# Nanobody variants against a bacterial DUF1330 domain-containing protein

Target, a bacterial DUF1330 domain-containing protein: MEIAQTPKPEQIKELMSGPEDTPVVMVNLLSFKQEADGGNEGMTGLESYSLYAGHMKKFVESKGGRFIWSGRVDSMVIGESDADFQIVALVEYPSRKAFLEIASSPHVAEIGQDRAKGLSGQWLIATTESSIQTLATK

Starting nanobody, numbered sequentially along the chain: EVQLVESGGGLVQPGGSLTLSCAASGSISSESILAWYRQAPGKKRELVAGILGQYLFFYMDSVKGRFTISRDNAKNSVYLQMNSLRAEDTAVYYCAAEHIRDDDSDYWGQGTLVTVSS

A model of the two together, with the target as the first chain:
Amino acid sequence: MEIAQTPKPEQIKELMSGPEDTPVVMVNLLSFKQEADGGNEGMTGLESYSLYAGHMKKFVESKGGRFIWSGRVDSMVIGESDADFQIVALVEYPSRKAFLEIASSPHVAEIGQDRAKGLSGQWLIATTESSIQTLATK
Amino acid sequence: EVQLVESGGGLVQPGGSLTLSCAASGSISSESILAWYRQAPGKKRELVAGILGQYLFFYMDSVKGRFTISRDNAKNSVYLQMNSLRAEDTAVYYCAAEHIRDDDSDYWGQGTLVTVSS
């Protein structure tokens, strides 16, 4: 299973085909370069990403999003992956449209250079809050 | 109704450069991804590069650092600058406008051939 820095058009289309007027929780599984590149050499990938993450948190919150939870990955308890995920973060956006407007904004384009220099790649998974019990009853 | 017309294809030696252009003959939704795809004979069509709005870019891994997508809203056009071309880049290149919500609002050009050969 592959990690990437940016989505493909079909993934954006699939995201936008979901519920329009409900919050979306984005599950981030993040993998960082050992050393940042593109002018940030001397930093670790995580250090470079952290420059972006600080600004992104404030921006997302100013647009009505919230950071639900984050954590350092300590180990893989079940499963195998070629990607070495190092951080998991759950971020709620007011809607899928709000997420995309944020992600495609000039502010994120500016701060996102530090993300690109530090991030090896990620999985980004759109979810709707629910329970196994609710999903099983349909 | 939108028509997309590609130009700029041709024969080029390995290591060379080409600029592909795509002109649109109608209004493209601001919610559309402007993209270049390519298809080599006997292979599946694959995304090369795309742009949503002015600031969200997509590139396949094998072209990153060599190809640059750009747009000019005043000219209603999208471009693909291709540098350091390789034989593997030989394909028909298609311009597309893909609406993020409505597949029925997708538009495709007829393609322009790029041949990279000694």

All structures and binding outcomes here were predicted by computer rather than measured.

## CDR2 and the target's N-terminal stretch

The first variant changed binder leucine 56 to valine and phenylalanine 58 to tyrosine. It was predicted to bind far worse. Leu56 had rested against target Ser104, and Phe58 against target Pro7 and Ile12. The model could not place the variant reliably, and the effects of the two substitutions could not be separated. The starting design remained the parent sequence.

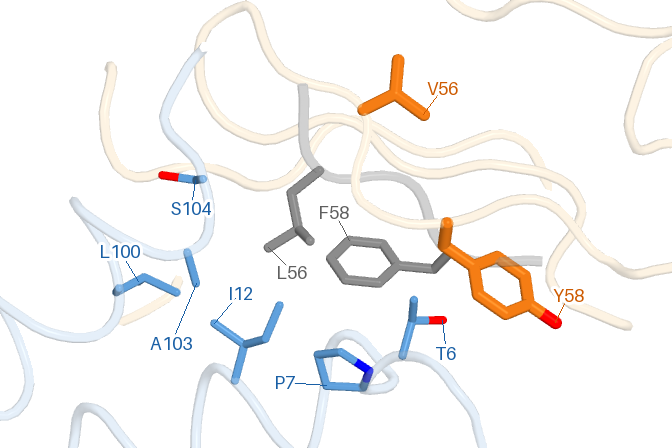
Leucine 56 to valine and phenylalanine 58 to tyrosine, with old side chains gray, new ones orange and target residues, including Pro7, Ile12 and Ser104, blue. These views use one predicted model apiece and draw its polar contacts as dashes; the text counts only contacts that most of the models share.

Changing binder phenylalanine 58 to tryptophan was computed to be unfavorable. No dependable pose emerged, perhaps because the larger ring did not fit where phenylalanine had met target Pro7 and Ile12.

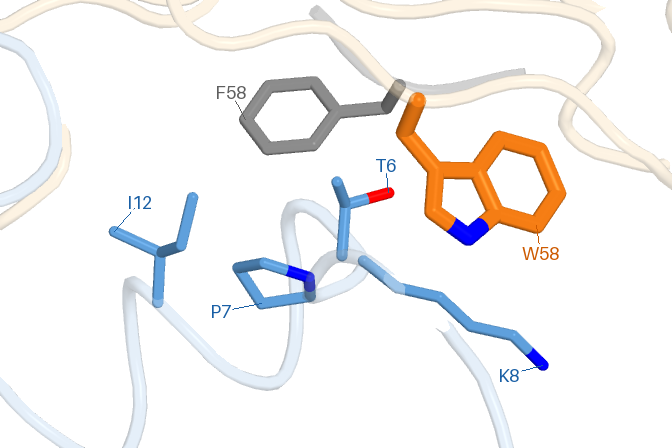
Phenylalanine 58 to tryptophan, beside target Thr6, Pro7, Lys8 and Ile12.

## CDR2 and CDR3 near target Pro106 and Glu20

Binder tyrosine 55 to proline was paired with arginine 101 to aspartate, and the predicted effect was strongly negative. Tyr55 had lain against target Ser105, Pro106 and Ala109, while Arg101 touched target Met16 and formed a salt bridge with Glu20. The variant's placement was uncertain. Proline removed an aromatic surface and may have distorted CDR2, and aspartate may have repelled Glu20, but neither was tested alone.

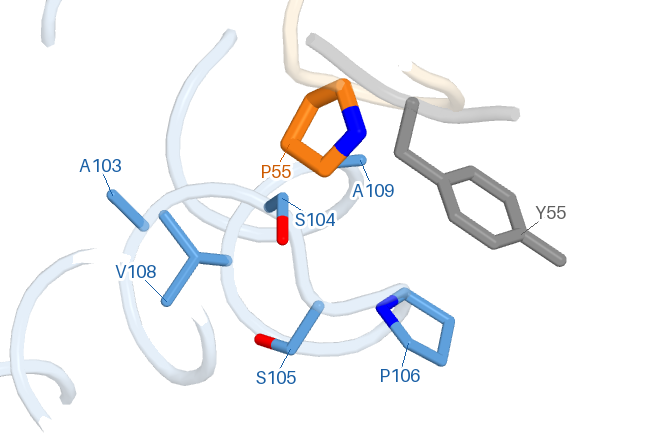
Tyrosine 55 to proline, overlaid on the parent's pose near target Ser105, Pro106 and Ala109.

With binder arginine 101 changed to glutamate, predicted binding was about the same. The side chain still touched target Met16, but the salt bridge gave way to a negative charge near target Glu20. That tolerance suggested the bridge contributed little. The parent sequence kept arginine.

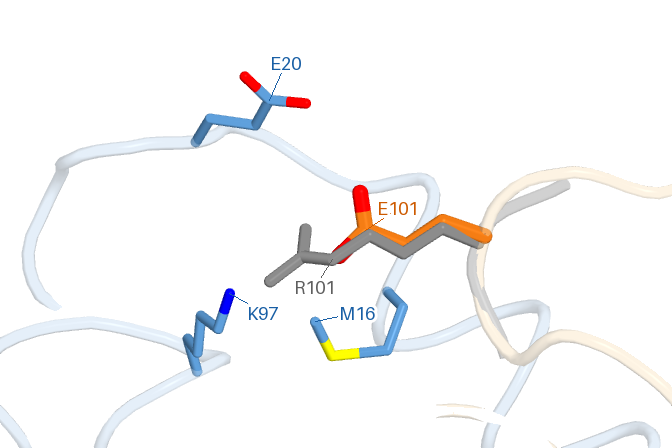
Arginine 101 to glutamate, with target Met16, Glu20 and Lys97.

## CDR1 and CDR2 along the target's prolines

Substituting binder phenylalanine 58 to histidine made the nanobody more likely to bind, by the model. Phenylalanine had offered nonpolar contact to target Pro7 and Ile12. Histidine lay along target Thr6, Pro7 and Lys8, hydrogen bonding to the Thr6 side chain and the backbone of Thr6 and Pro7. Nearby, the backbone of binder Phe57 bonded to Thr6, and binder Leu47 and Leu56 reached Lys8 and Pro7, respectively. The smaller, polar ring apparently let this target loop settle closer. This variant became the parent sequence.

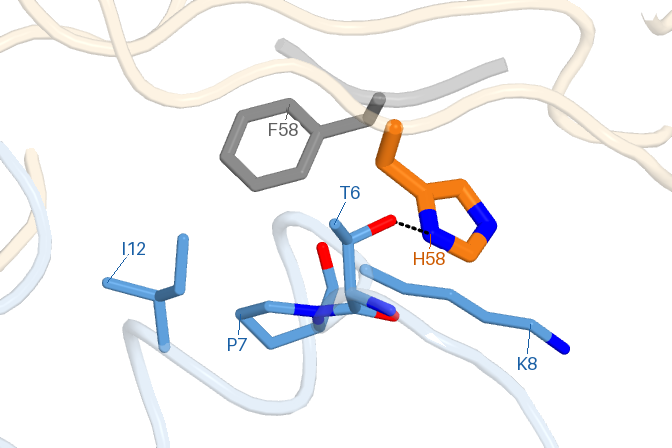
Phenylalanine 58 to histidine, beside target Thr6, Pro7, Lys8 and Ile12.

Binder tyrosine 55 to phenylalanine, together with leucine 56 to phenylalanine, was computed to be highly unfavorable. In the parent, Tyr55 covered target Ser105, Pro106 and Ala109, and Leu56 spanned target Pro7 and Ser104. The variant gave no trustworthy pose, so either the lost hydroxyl at 55 or the added bulk at 56 could have been responsible.

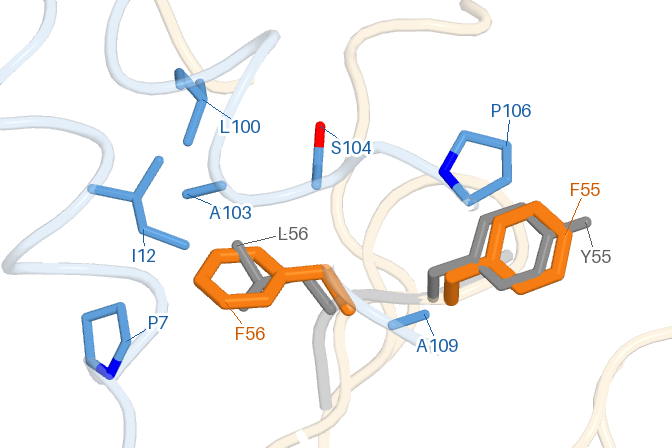
Tyrosine 55 and leucine 56 each changed to phenylalanine, near target Pro7, Ser104, Pro106 and Ala109.

The variant changing binder isoleucine 33 to phenylalanine, in CDR1, was predicted to bind worse. Both side chains touched target Pro9 and Ile12, so the contacts did not explain the decline. Isoleucine was retained.

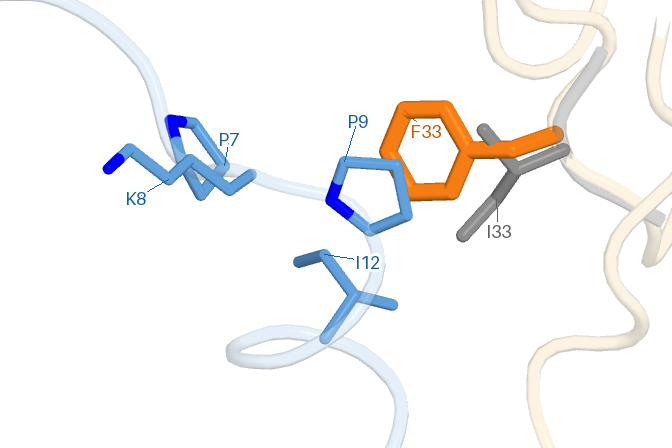
Isoleucine 33 to phenylalanine, near target Pro9 and Ile12.

## CDR3 around target Lys13

For binder aspartate 106 to glutamate, the predicted effect was neutral. Aspartate had formed a salt bridge with target Lys13, whereas the longer glutamate only grazed it. This pairing seemed dispensable, and the substitution was not carried forward.

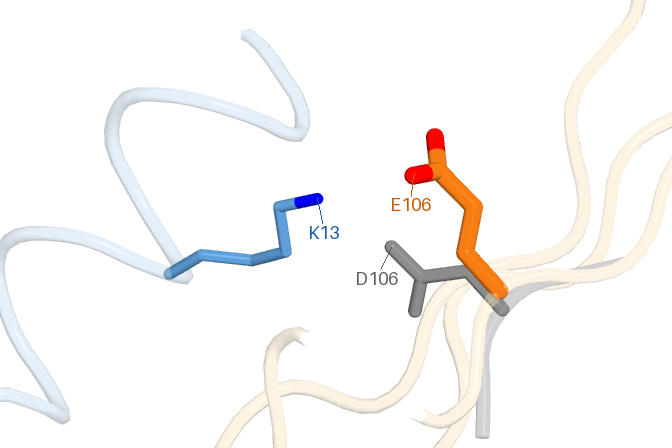
Aspartate 106 to glutamate, with target Lys13.

Changing binder glutamate 98 to methionine had a positive predicted effect. A salt bridge to target Lys13 became a packing contact, plausibly because methionine suits the hydrocarbon stem of lysine. Binder Tyr37, in the framework, gained a hydrogen bond to target Glu10, while binder Ile100 and Arg101 lost touch with target Ile12 and Met16, respectively. With several contacts shifting, the source of the gain was uncertain. Met98 joined the parent sequence.

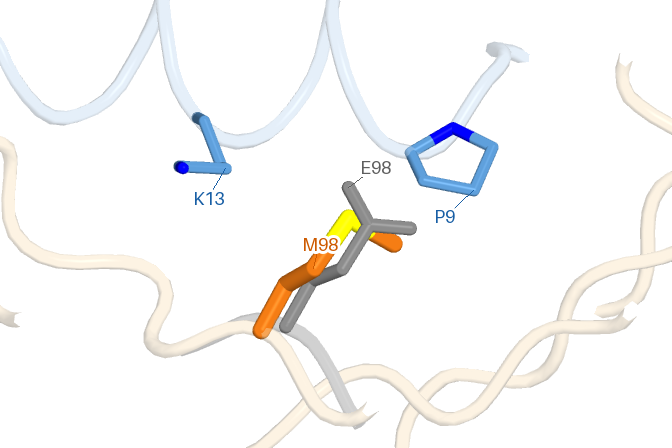
Glutamate 98 to methionine, with target Pro9 and Lys13.

## CDR2 near target Leu100, and CDR3 near Lys13

Binder leucine 52 to tyrosine was computed to be favorable. Leucine had touched target Ile12, Leu100 and Ser104. Tyrosine kept only the latter two, and the bond from binder Tyr37 to target Glu10 disappeared. The contacts alone did not account for the improvement, though a broad ring may cover the target helix at Leu100 and Ser104 more closely. Tyr52 was carried forward.

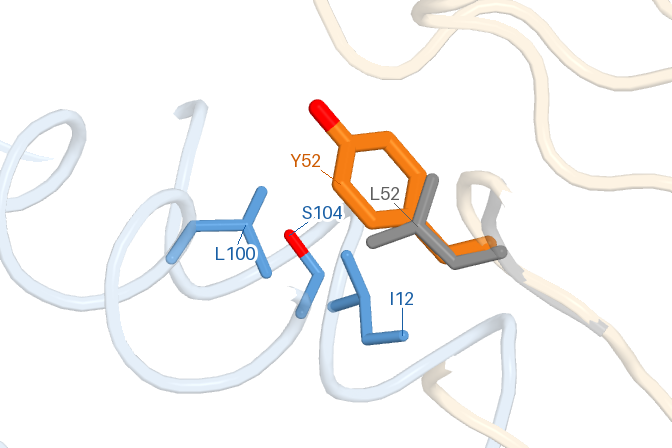
Leucine 52 to tyrosine, with target Ile12, Leu100 and Ser104.

Changing binder aspartate 106 to threonine left the nanobody about as likely to bind, by the model. The salt bridge with target Lys13 dwindled to a marginal contact, while binder Ile33 reached Lys13 and binder Tyr37 regained target Glu10. Position 106 appeared not to need a charge, but the parent sequence stayed as it was.

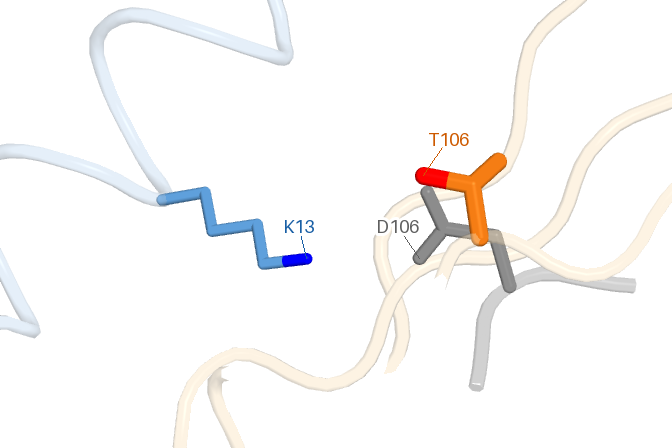
Aspartate 106 to threonine, with target Lys13.

With binder tyrosine 52 changed to glutamine, the nanobody was predicted to bind much worse. Glutamine kept target Leu100 but traded Ser104 for Ile12. Binder Met98 lost target Pro9, and binder Arg101 lost its bridge to Glu20. New contacts from binder Tyr37, Leu56 and His58 did not compensate. Since leucine and tyrosine both fared better, this site probably preferred a largely hydrophobic side chain to a polar amide.

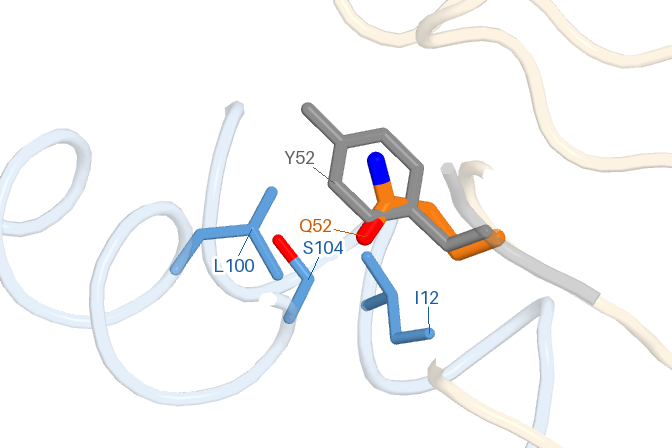
Tyrosine 52 to glutamine, with target Ile12, Leu100 and Ser104.

## CDR3 position 101 and CDR2 positions 55 and 58

Binder arginine 101 to lysine was computed to be neutral and was not adopted. Lysine gave up arginine's contacts with target Met16 and Glu20 and sat near the similarly charged target Lys97, while binder Tyr37 bonded to target Glu10. Charge pairing at 101 again seemed to matter little.

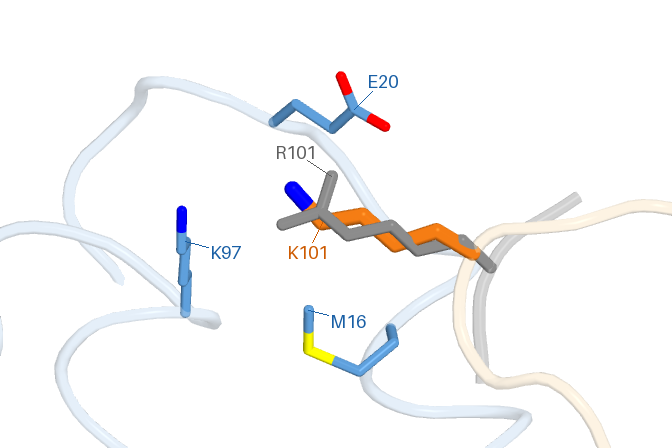
Arginine 101 to lysine, with target Met16, Glu20 and Lys97.

Changing binder tyrosine 55 to phenylalanine made little predicted difference. The ring stayed on target Pro106 and Ala109 and lost only Ser105, so the hydroxyl looked unnecessary. This pointed to Phe56 as the likelier problem in the earlier double substitution, although the parent sequence had since changed. Tyr55 was kept.

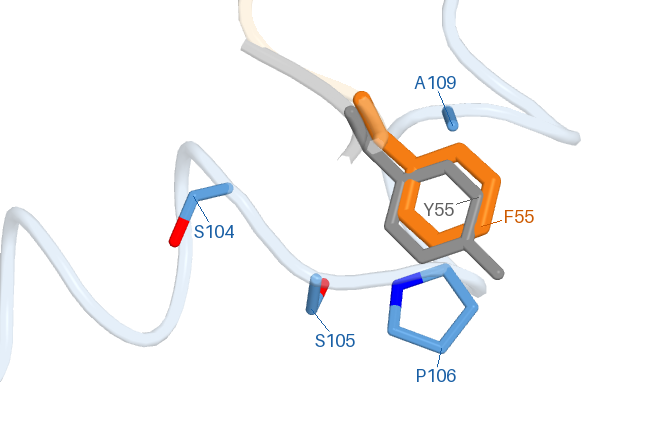
Tyrosine 55 to phenylalanine, near target Ser105, Pro106 and Ala109.

A variant combining binder histidine 58 to methionine with arginine 101 to lysine was predicted to bind better. Methionine gave up histidine's hydrogen bonds to target Thr6 and lay across Pro7, Lys8, Pro9 and Ile12. Lys101 this time preserved arginine's contacts with target Met16 and Glu20. Binder Leu56 and Phe57 released target Pro7 and Thr6, while binder Tyr37, Ile100 and Asp103 engaged target Glu10, Ile12 and Lys13, respectively.

Because lysine alone had been neutral in the same parent, methionine was the likelier source of the gain, perhaps by molding its flexible, nonpolar chain to the start of the target helix. Both substitutions entered the parent sequence.

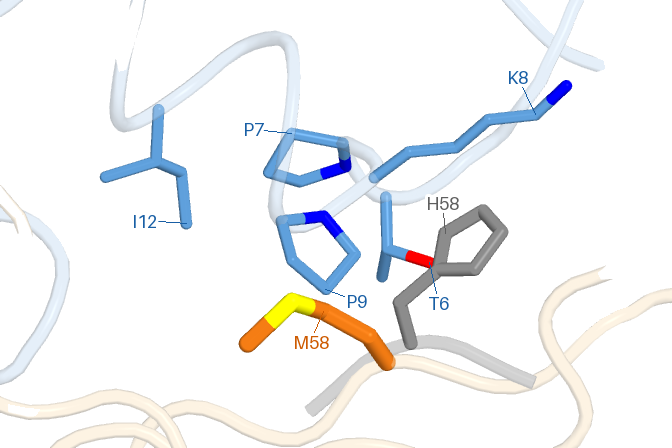
Histidine 58 to methionine, beside target Thr6, Pro7, Lys8, Pro9 and Ile12.

For binder lysine 101 to leucine, the predicted effect was negligible. Leucine kept the contact with target Met16 without bridging to Glu20, and binder Ile100 lost target Ile12. A charge at 101 thus appeared optional, and the parent sequence kept lysine.

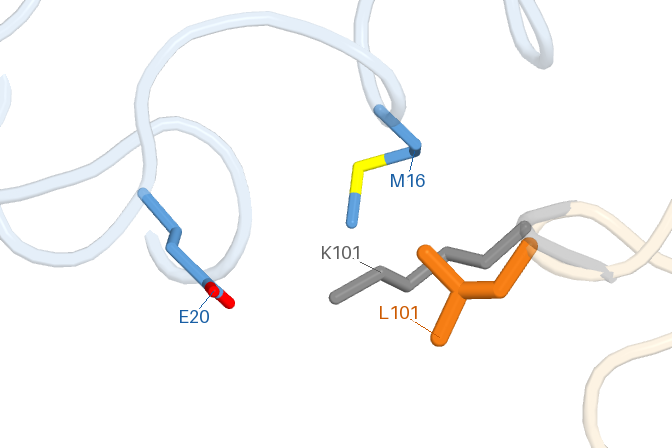
Lysine 101 to leucine, with target Met16 and Glu20.

## The whole interface

The best design carried Tyr52, Met58, Met98 and Lys101. It had a confidently modelled interface and was predicted to bind far better than the starting nanobody.

Final sequence: EVQLVESGGGLVQPGGSLTLSCAASGSISSESILAWYRQAPGKKRELVAGIYGQYLFMYMDSVKGRFTISRDNAKNSVYLQMNSLRAEDTAVYYCAAMHIKDDDSDYWGQGTLVTVSS

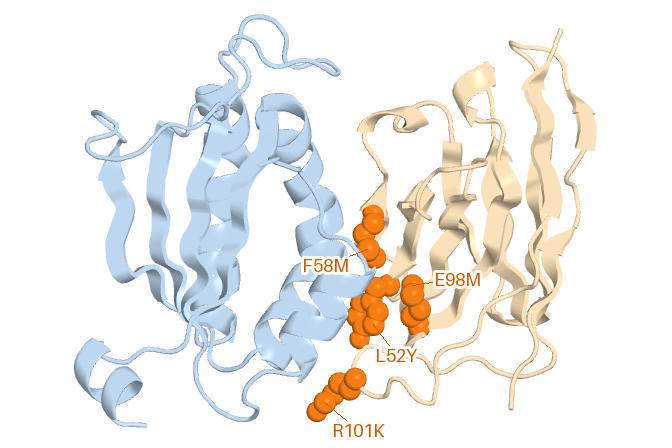
The final complex, with the target pale blue, the binder pale orange and side chains that differ from the start as orange spheres.

The predictions favored a mostly hydrophobic grip on two target surfaces. On the first, from target Pro7 to Met16, the binder used Ile33, Leu47, Met58, Met98 and Ile100. Position 58 did best with flexible methionine, followed by compact, hydrogen-bonding histidine, and position 98 preferred methionine to glutamate. On the second, from target Leu100 to Ala109, the model favored tyrosine at binder position 52, an aromatic ring at 55 and, less certainly, leucine at 56. Salt bridges from binder positions 101 and 106 could be lost at little predicted cost.

The predictions argued against glutamine at binder position 52, phenylalanine at 33 and tryptophan at 58. Proline at 55, valine or phenylalanine at 56, tyrosine at 58 and aspartate at 101 also warranted caution, though each was tested only within an unfavorable pair.